Designing a minibinder for a Roseobacteraceae HPt domain protein

The surface this binder covers is a mostly helical face of an HPt domain-containing protein from Roseobacteraceae, together with a loop near the start of the chain. The binder is a helical minibinder of 73 residues. All structures here are predictions, and every effect on binding is computed from them rather than measured.

Target sequence: MIHETQGLPGVDRIQTRFLDMLKDRQATIANLALGAWEGDTVEDINESLTQARGILHQIAATAGSISFDDLGATARACGLKIDDHLKGPDADLALCPGELVLYMDHFVQSCGALIEQHPQLVRV

Starting binder: MSEEERDKRIEEKAHKTMKRIFKALKELKDPEDRDEAFEAMDEGMEDQSEENLRKLEKIAEKLEKLAEEKRRQ

Structure prediction before any mutation:
């Protein structure tokens, strides 16, 4: 016999709301990663990265509180990589490192995987 | 203090506070209290300003006391 956590009243609603928000947030992060990669100026690149960092902090602050701990940890790690770049010696170059873009893409893929794992939460 | 230090402090505070509310939600049975916890979680997911977090901390404390009263019964 399989013992599954039954949906506690309100818990599914909160996780659904988080995943609905995540769909938009991951798409925005993906666009910001592309913007940073294709950016021509320091100002444009670092603005894109700063905006992505803000979204990542929101996800890191909230995902673990509703049992999406792995996603929260991944968001925090990605945000720290952005911080390392922005405060590092290369922040004055008109160049976003490919490694950083790959970290951001990995996070976006993690969001997609989580959403696919919970189709019953997102279909509404 | 640096922007990074402030952001990290806010992030940790939000995480801790929302975890308290979510834990209380799992134990609460009264529909009105559960709705308050849900609304607090929803607001916390959208707004992590220090002002909103102070509001959420007060809500977390209230809901924890209500959940504690339920465990005594």
């Amino acid at each position: 016999m399989i013992h599954e956590t039954q949906g506690l009243p309100g818990v599914d609603r909160i996780q659904t709301r988080f995943l609905d928000m995540l769909k938009d947030r991951q798409a925005t992060i993906a666009n910001l990663a592309l913007g940073a990669w294709e950016g021509d100026t320091v100002e444009d690149i670092n603005e894109s990265l700063t905006q992505a960092r803000g979204i990542l902090h929101q996800i890191a602050a909230t995902a673990g509180s509703i049992s999406f701990d792995d996603l929260g940890a991944t968001a925090r790690a990605c945000g720290l990589k952005i911080d390392d770049h922005l405060k590092g010696p290369d922040a004055d170059l008109a160049l976003c490192p490919g490694e950083l873009v790959l970290y951001m893409d990995h996070f976006v893929q993690s969001c997609g995987a989580l959403i696919e794992q919970h189709p019953q939460l997102v279909r509404v | 203090m640096s922007e990074e230090e402030r952001d990290k402090r806010i992030e940790e505070k939000a995480h801790k506070t929302m975890k308290r509310i979510f834990k209380a939600l799992k134990e609460l049975k009264d529909p009105e209290d559960r709705d308050e916890a849900f609304e607090a979680m929803d607001e916390g997911m959208e707004d992590q300003s220090e002002e909103n977090l102070r509001k959420l901390e007060k809500i977390a404390e209230k809901l924890e006391k209500l959940a504690e009263e339920k465990r005594r019964q």

Each mutant is compared with the current lead, the best design so far. At first that is the starting binder, which has no reliably predicted position on the target.

1. What does F22Y+E46D do, when neither Phe22 in the binder's first helix nor Glu46 in its second has known contacts? It scores below the start, which stays the lead. One swap adds a hydroxyl and the other shortens an acid, but the placement remains uncertain and neither can be singled out.

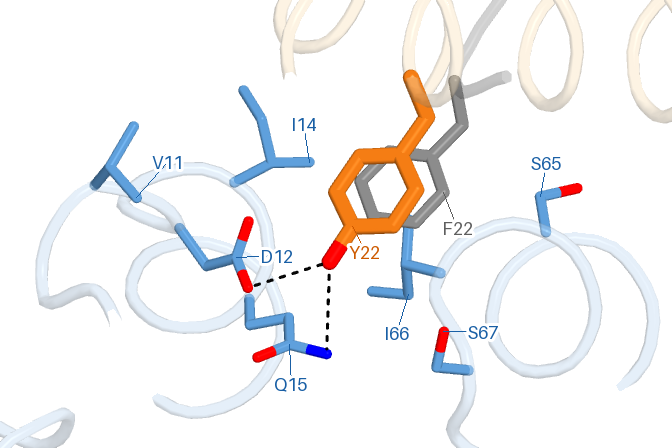
F22Y near target Val11, Ile14 and Ile66, with the old side chain gray, the new one orange and target residues blue. Dashes in these pictures mark polar contacts in a single prediction; the description keeps to bonds found in a majority of the models.

2. How does H15P fare, replacing a first-helix histidine with no established partner? Computed binding is about unchanged, and the swap is not kept. Proline usually disrupts helices, but with neither design reliably docked, this says little about the position.

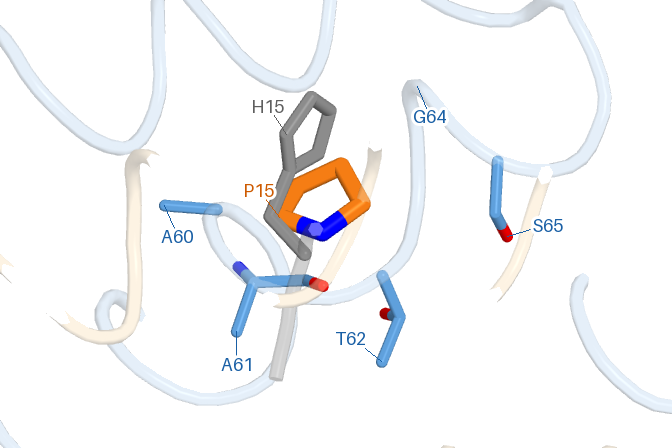
H15P with target Ala61, Gly64 and Ser65.

3. What about M45Y, at a second-helix methionine whose contacts are still undefined? The swap is computed to be unfavorable. A rigid aromatic ring replaces a flexible chain, but there is no trustworthy complex to explain the loss.

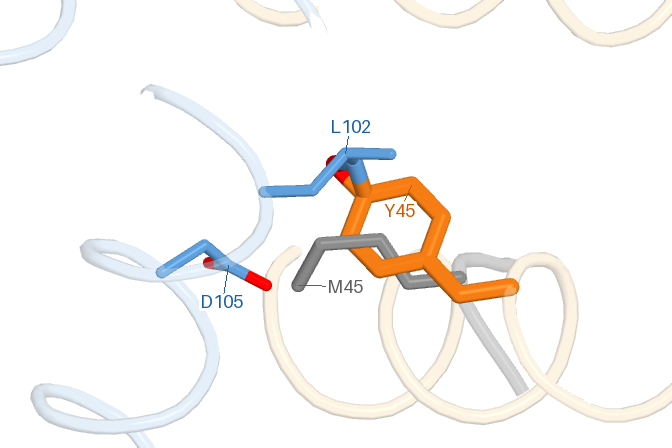
M45Y with target Leu102 and Asp105, the old binder overlaid on the new pose.

4. And E46L, which makes the binder's unplaced Glu46 hydrophobic? Computed binding goes down. Leucine brings no settled binding mode, so the cause is unclear.

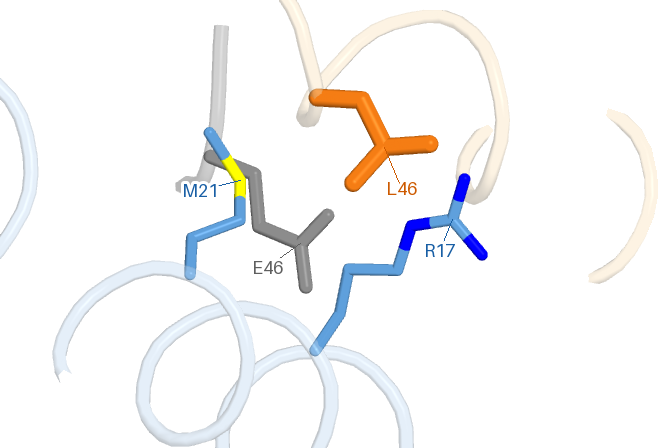
E46L with target Arg17 and Met21, the old binder overlaid on the new pose.

5. What follows from K26E+Q48V, changing a first-helix lysine and a loop glutamine that both lack defined contacts? This mutant scores above the start and becomes the current lead. The binder now has a credible position, with Glu26 against target Leu8 and Pro9, and Val48 against target Gln58 and Ala61. The pair may secure separate edges of the site, though neither swap can be credited alone.

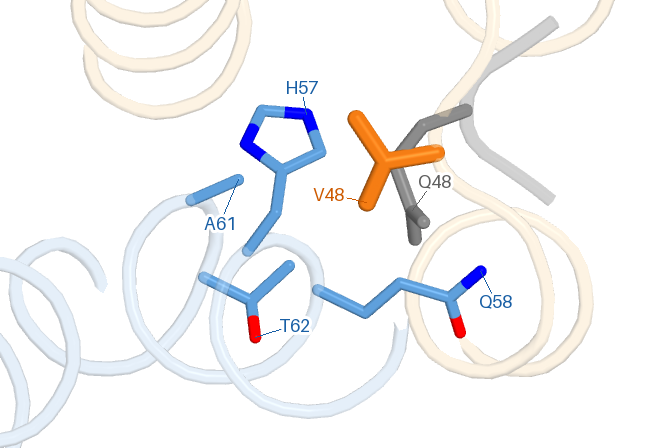
Q48V with target His57, Gln58, Ala61 and Thr62.

6. Phe38, in the binder's second helix, rests on target Gly10, Arg13 and Ile14, so what does F38R do? It is predicted to weaken binding greatly, and the complex becomes uncertain. Arginine probably gives up the ring's flat, nonpolar packing while bringing a positive charge close to target Arg13.

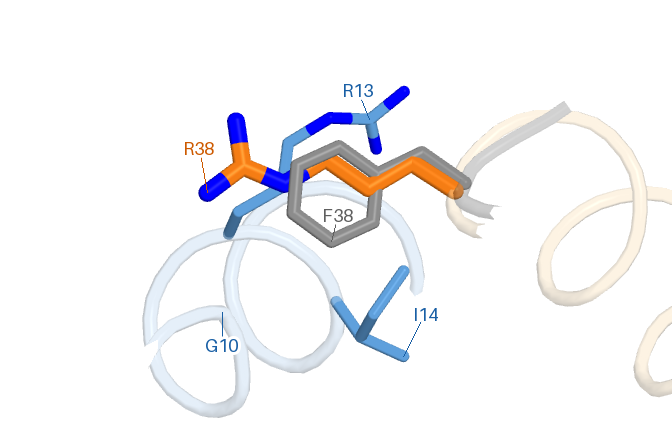
F38R overlaid on the earlier pose, with target Gly10, Arg13 and Ile14.

7. How does A14G turn out, given that the binder's first-helix Ala14 only grazes target Ala61? It is a predicted loss, with no dependable docking left. So light a contact hardly explains this, and glycine's tendency to loosen helices may matter more.

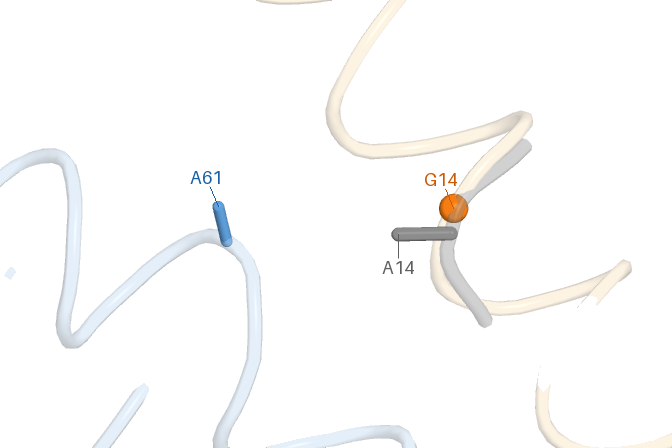
A14G with target Ala61.

8. What happens with K19Y, where the first-helix lysine just brushes target Thr5 and Ser65? Computed binding goes up sharply, and this mutant takes the lead. Tyr19 lies against Glu4, Thr5 and Leu8 of the target's loop, which probably suits a broad ring better than a thin, mobile chain. Binder His15 gains a hydrogen bond to the backbone of target Gly64, and binder Lys23 picks up target Leu8 as Glu26 lets go of it.

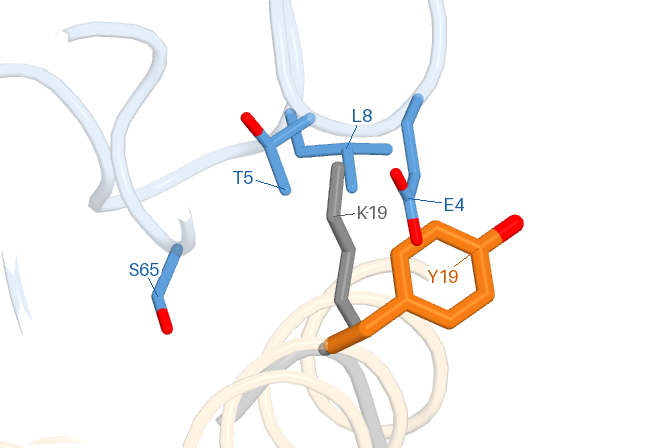
K19Y with target Glu4, Thr5, Leu8 and Ser65.

9. Does R34H matter, when this second-helix arginine has no consistent contact with the target? The mutant scores below the current lead. His34 lightly touches target Pro9 and Arg13, and the salt bridge to Arg13 passes from binder Asp42 to Asp35. Binder His15 also loses a hydrogen bond to the backbone of target Ser65, so the cost may come from a shift across the interface.

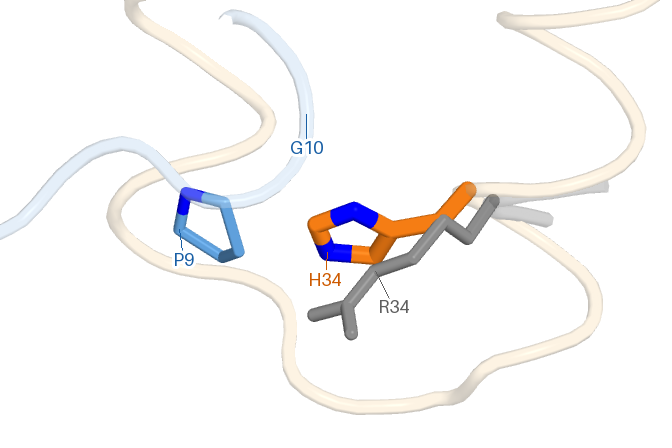
R34H with target Pro9 and Gly10.

10. What comes of E11I+Y19R in the first helix? Binder Glu11 hydrogen-bonds to target His57, packs against His57, Ala60 and Ala61, and forms a salt bridge with Arg76, while Tyr19 covers target Glu4, Thr5 and Leu8. The result is a large predicted loss, and the binder's placement becomes unreliable. A charge pair and a ring's packing are removed together, so either or both could be responsible.

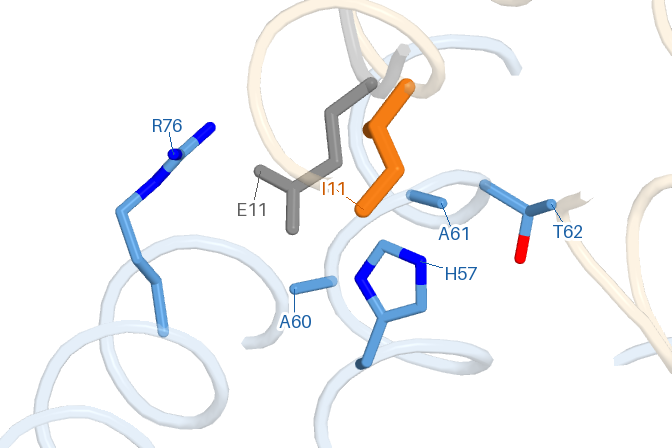
E11I overlaid on the earlier pose, with target His57, Ala60, Ala61 and Arg76.

11. What does K23E do to a first-helix lysine that leans on target Leu8? The charge reversal is computed to be strongly unfavorable, leaving no clear binding mode. One packing contact does not account for that. Repulsion from the binder's own Glu26, about a helical turn away, is one possibility.

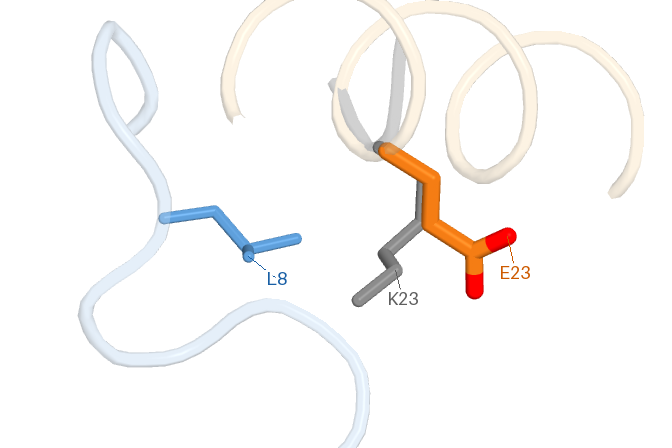
K23E overlaid on the earlier pose, with target Leu8.

12. How does F22Y fare alone, now that binder Phe22 nestles among target Thr5, Leu8, Gly10, Val11, Ile14 and Ile66? Computed binding drops steeply, and the docking is no longer dependable. This largely nonpolar pocket probably offers neither room nor a hydrogen-bond partner for the added hydroxyl.

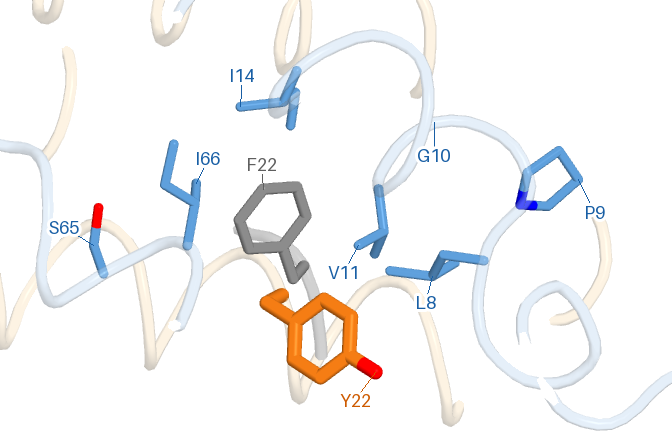
F22Y with target Leu8, Gly10, Val11, Ile14 and Ile66.

13. What about E11G, removing the binder side chain that reaches target His57, Ala60, Ala61 and Arg76? It scores far below the current lead and has no reliable placement. Glycine can supply neither the salt bridge nor the packing, and it may also loosen the helix.

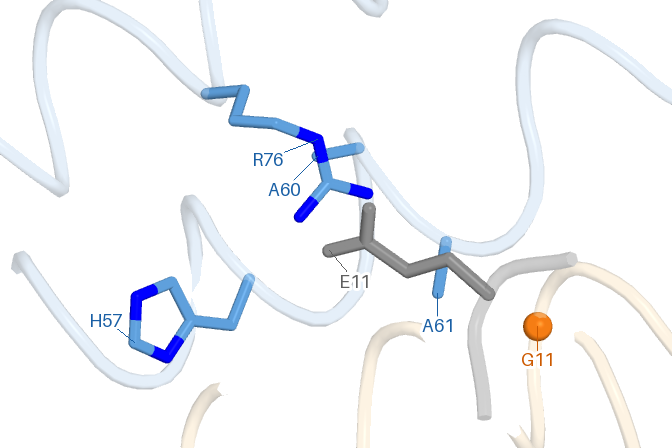
E11G with target His57, Ala60, Ala61 and Arg76.

14. What is the effect of M18F, where the first-helix methionine sits against target Ser65? It is predicted to strengthen binding greatly and becomes the current lead. Phe18 keeps Ser65 and also reaches target Ile66, plausibly extending the nonpolar contact beside binder Phe22. Elsewhere, binder Glu46 gains packing with target Met21, Glu11 loses target Ala60, and the hydrogen bonding between binder His15 and target Ser65 rearranges.

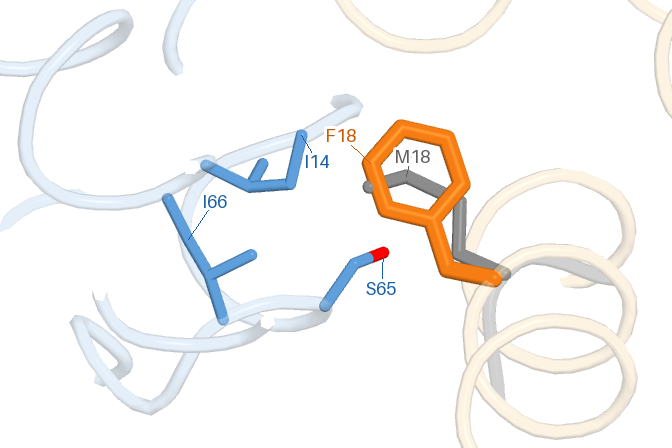
M18F with target Ile14, Ser65 and Ile66.

15. How does Y19L compare, with binder Tyr19 now lying on target Glu4 and Leu8? It is computed to be unfavorable. Leu19 holds only Glu4, while binder Lys23 loses target Leu8, Phe18 loses Ile66, and His15 loses its hydrogen bond to Ser65. A new contact between binder Arg34 and target Pro9 does not compensate. The ring's reach seems to count for more than hydrophobicity alone.

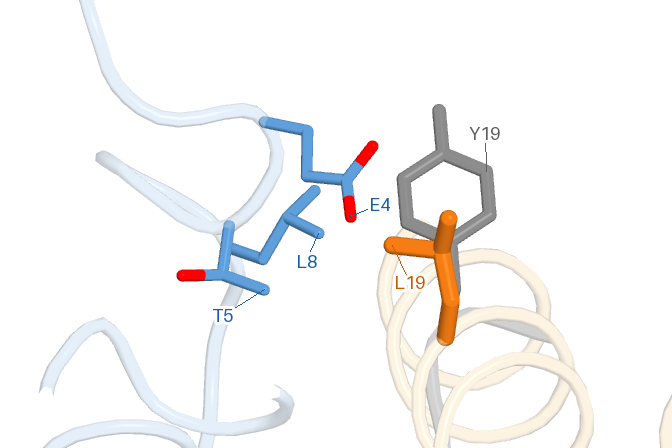
Y19L with target Glu4, Thr5 and Leu8.

16. What does E11K do, when binder Glu11 touches target Ala61 and pairs with Arg76? Computed binding falls heavily, and the complex becomes uncertain. Lysine likely turns attraction to Arg76 into repulsion. Every replacement tried here removes the acid, which suggests that its charge matters.

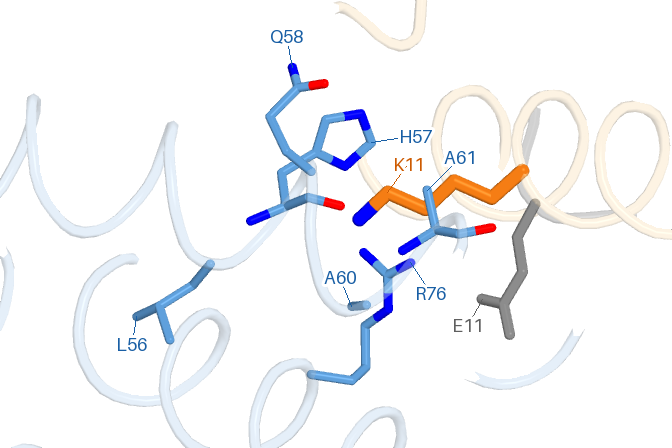
E11K overlaid on the earlier pose, with target His57, Ala61 and Arg76.

The best design overall is mutant 14, carrying M18F+K19Y+K26E+Q48V. It scores far above the start, and its interface is predicted with confidence.

Final binder: MSEEERDKRIEEKAHKTFYRIFKALEELKDPEDRDEAFEAMDEGMEDVSEENLRKLEKIAEKLEKLAEEKRRQ

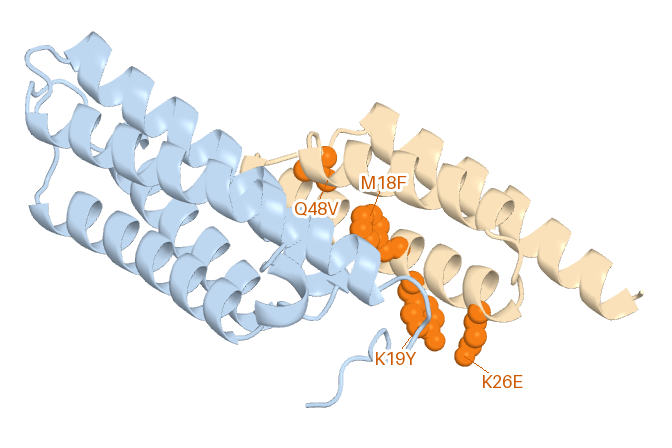
The final complex, with the target pale blue, the binder pale orange and the changed side chains as orange spheres.

What does this target want from a binder? The predictions favor aromatic side chains over its nonpolar patch and neighboring loop: Phe22 in the pocket lined by target Leu8, Val11, Ile14 and Ile66, Phe18 on Ser65 and Ile66, Tyr19 on Glu4 and Leu8, and Phe38 on Gly10, Arg13 and Ile14. Binder Met41 and Met45 add packing on target Ile14, while Glu26 and Val48, tested only together, hold the edges.

Around this core, the models favor acids facing the target's arginines. Binder Glu11 with target Arg76 is the best-supported pair. The final model also pairs binder Glu3 with Arg53, Asp7 with Arg53 and Arg76, Asp42 with Arg13, and Glu46 with Arg17, though these were not tested in the docked complex and Glu3 also lies near the like-charged target Asp83.

The predictions argue against removing the acid at binder position 11, adding a hydroxyl at 22, or placing arginine at 38 or glutamate at 23. They also disfavor, less strongly, glycine at 14, leucine at 19 and histidine at 34.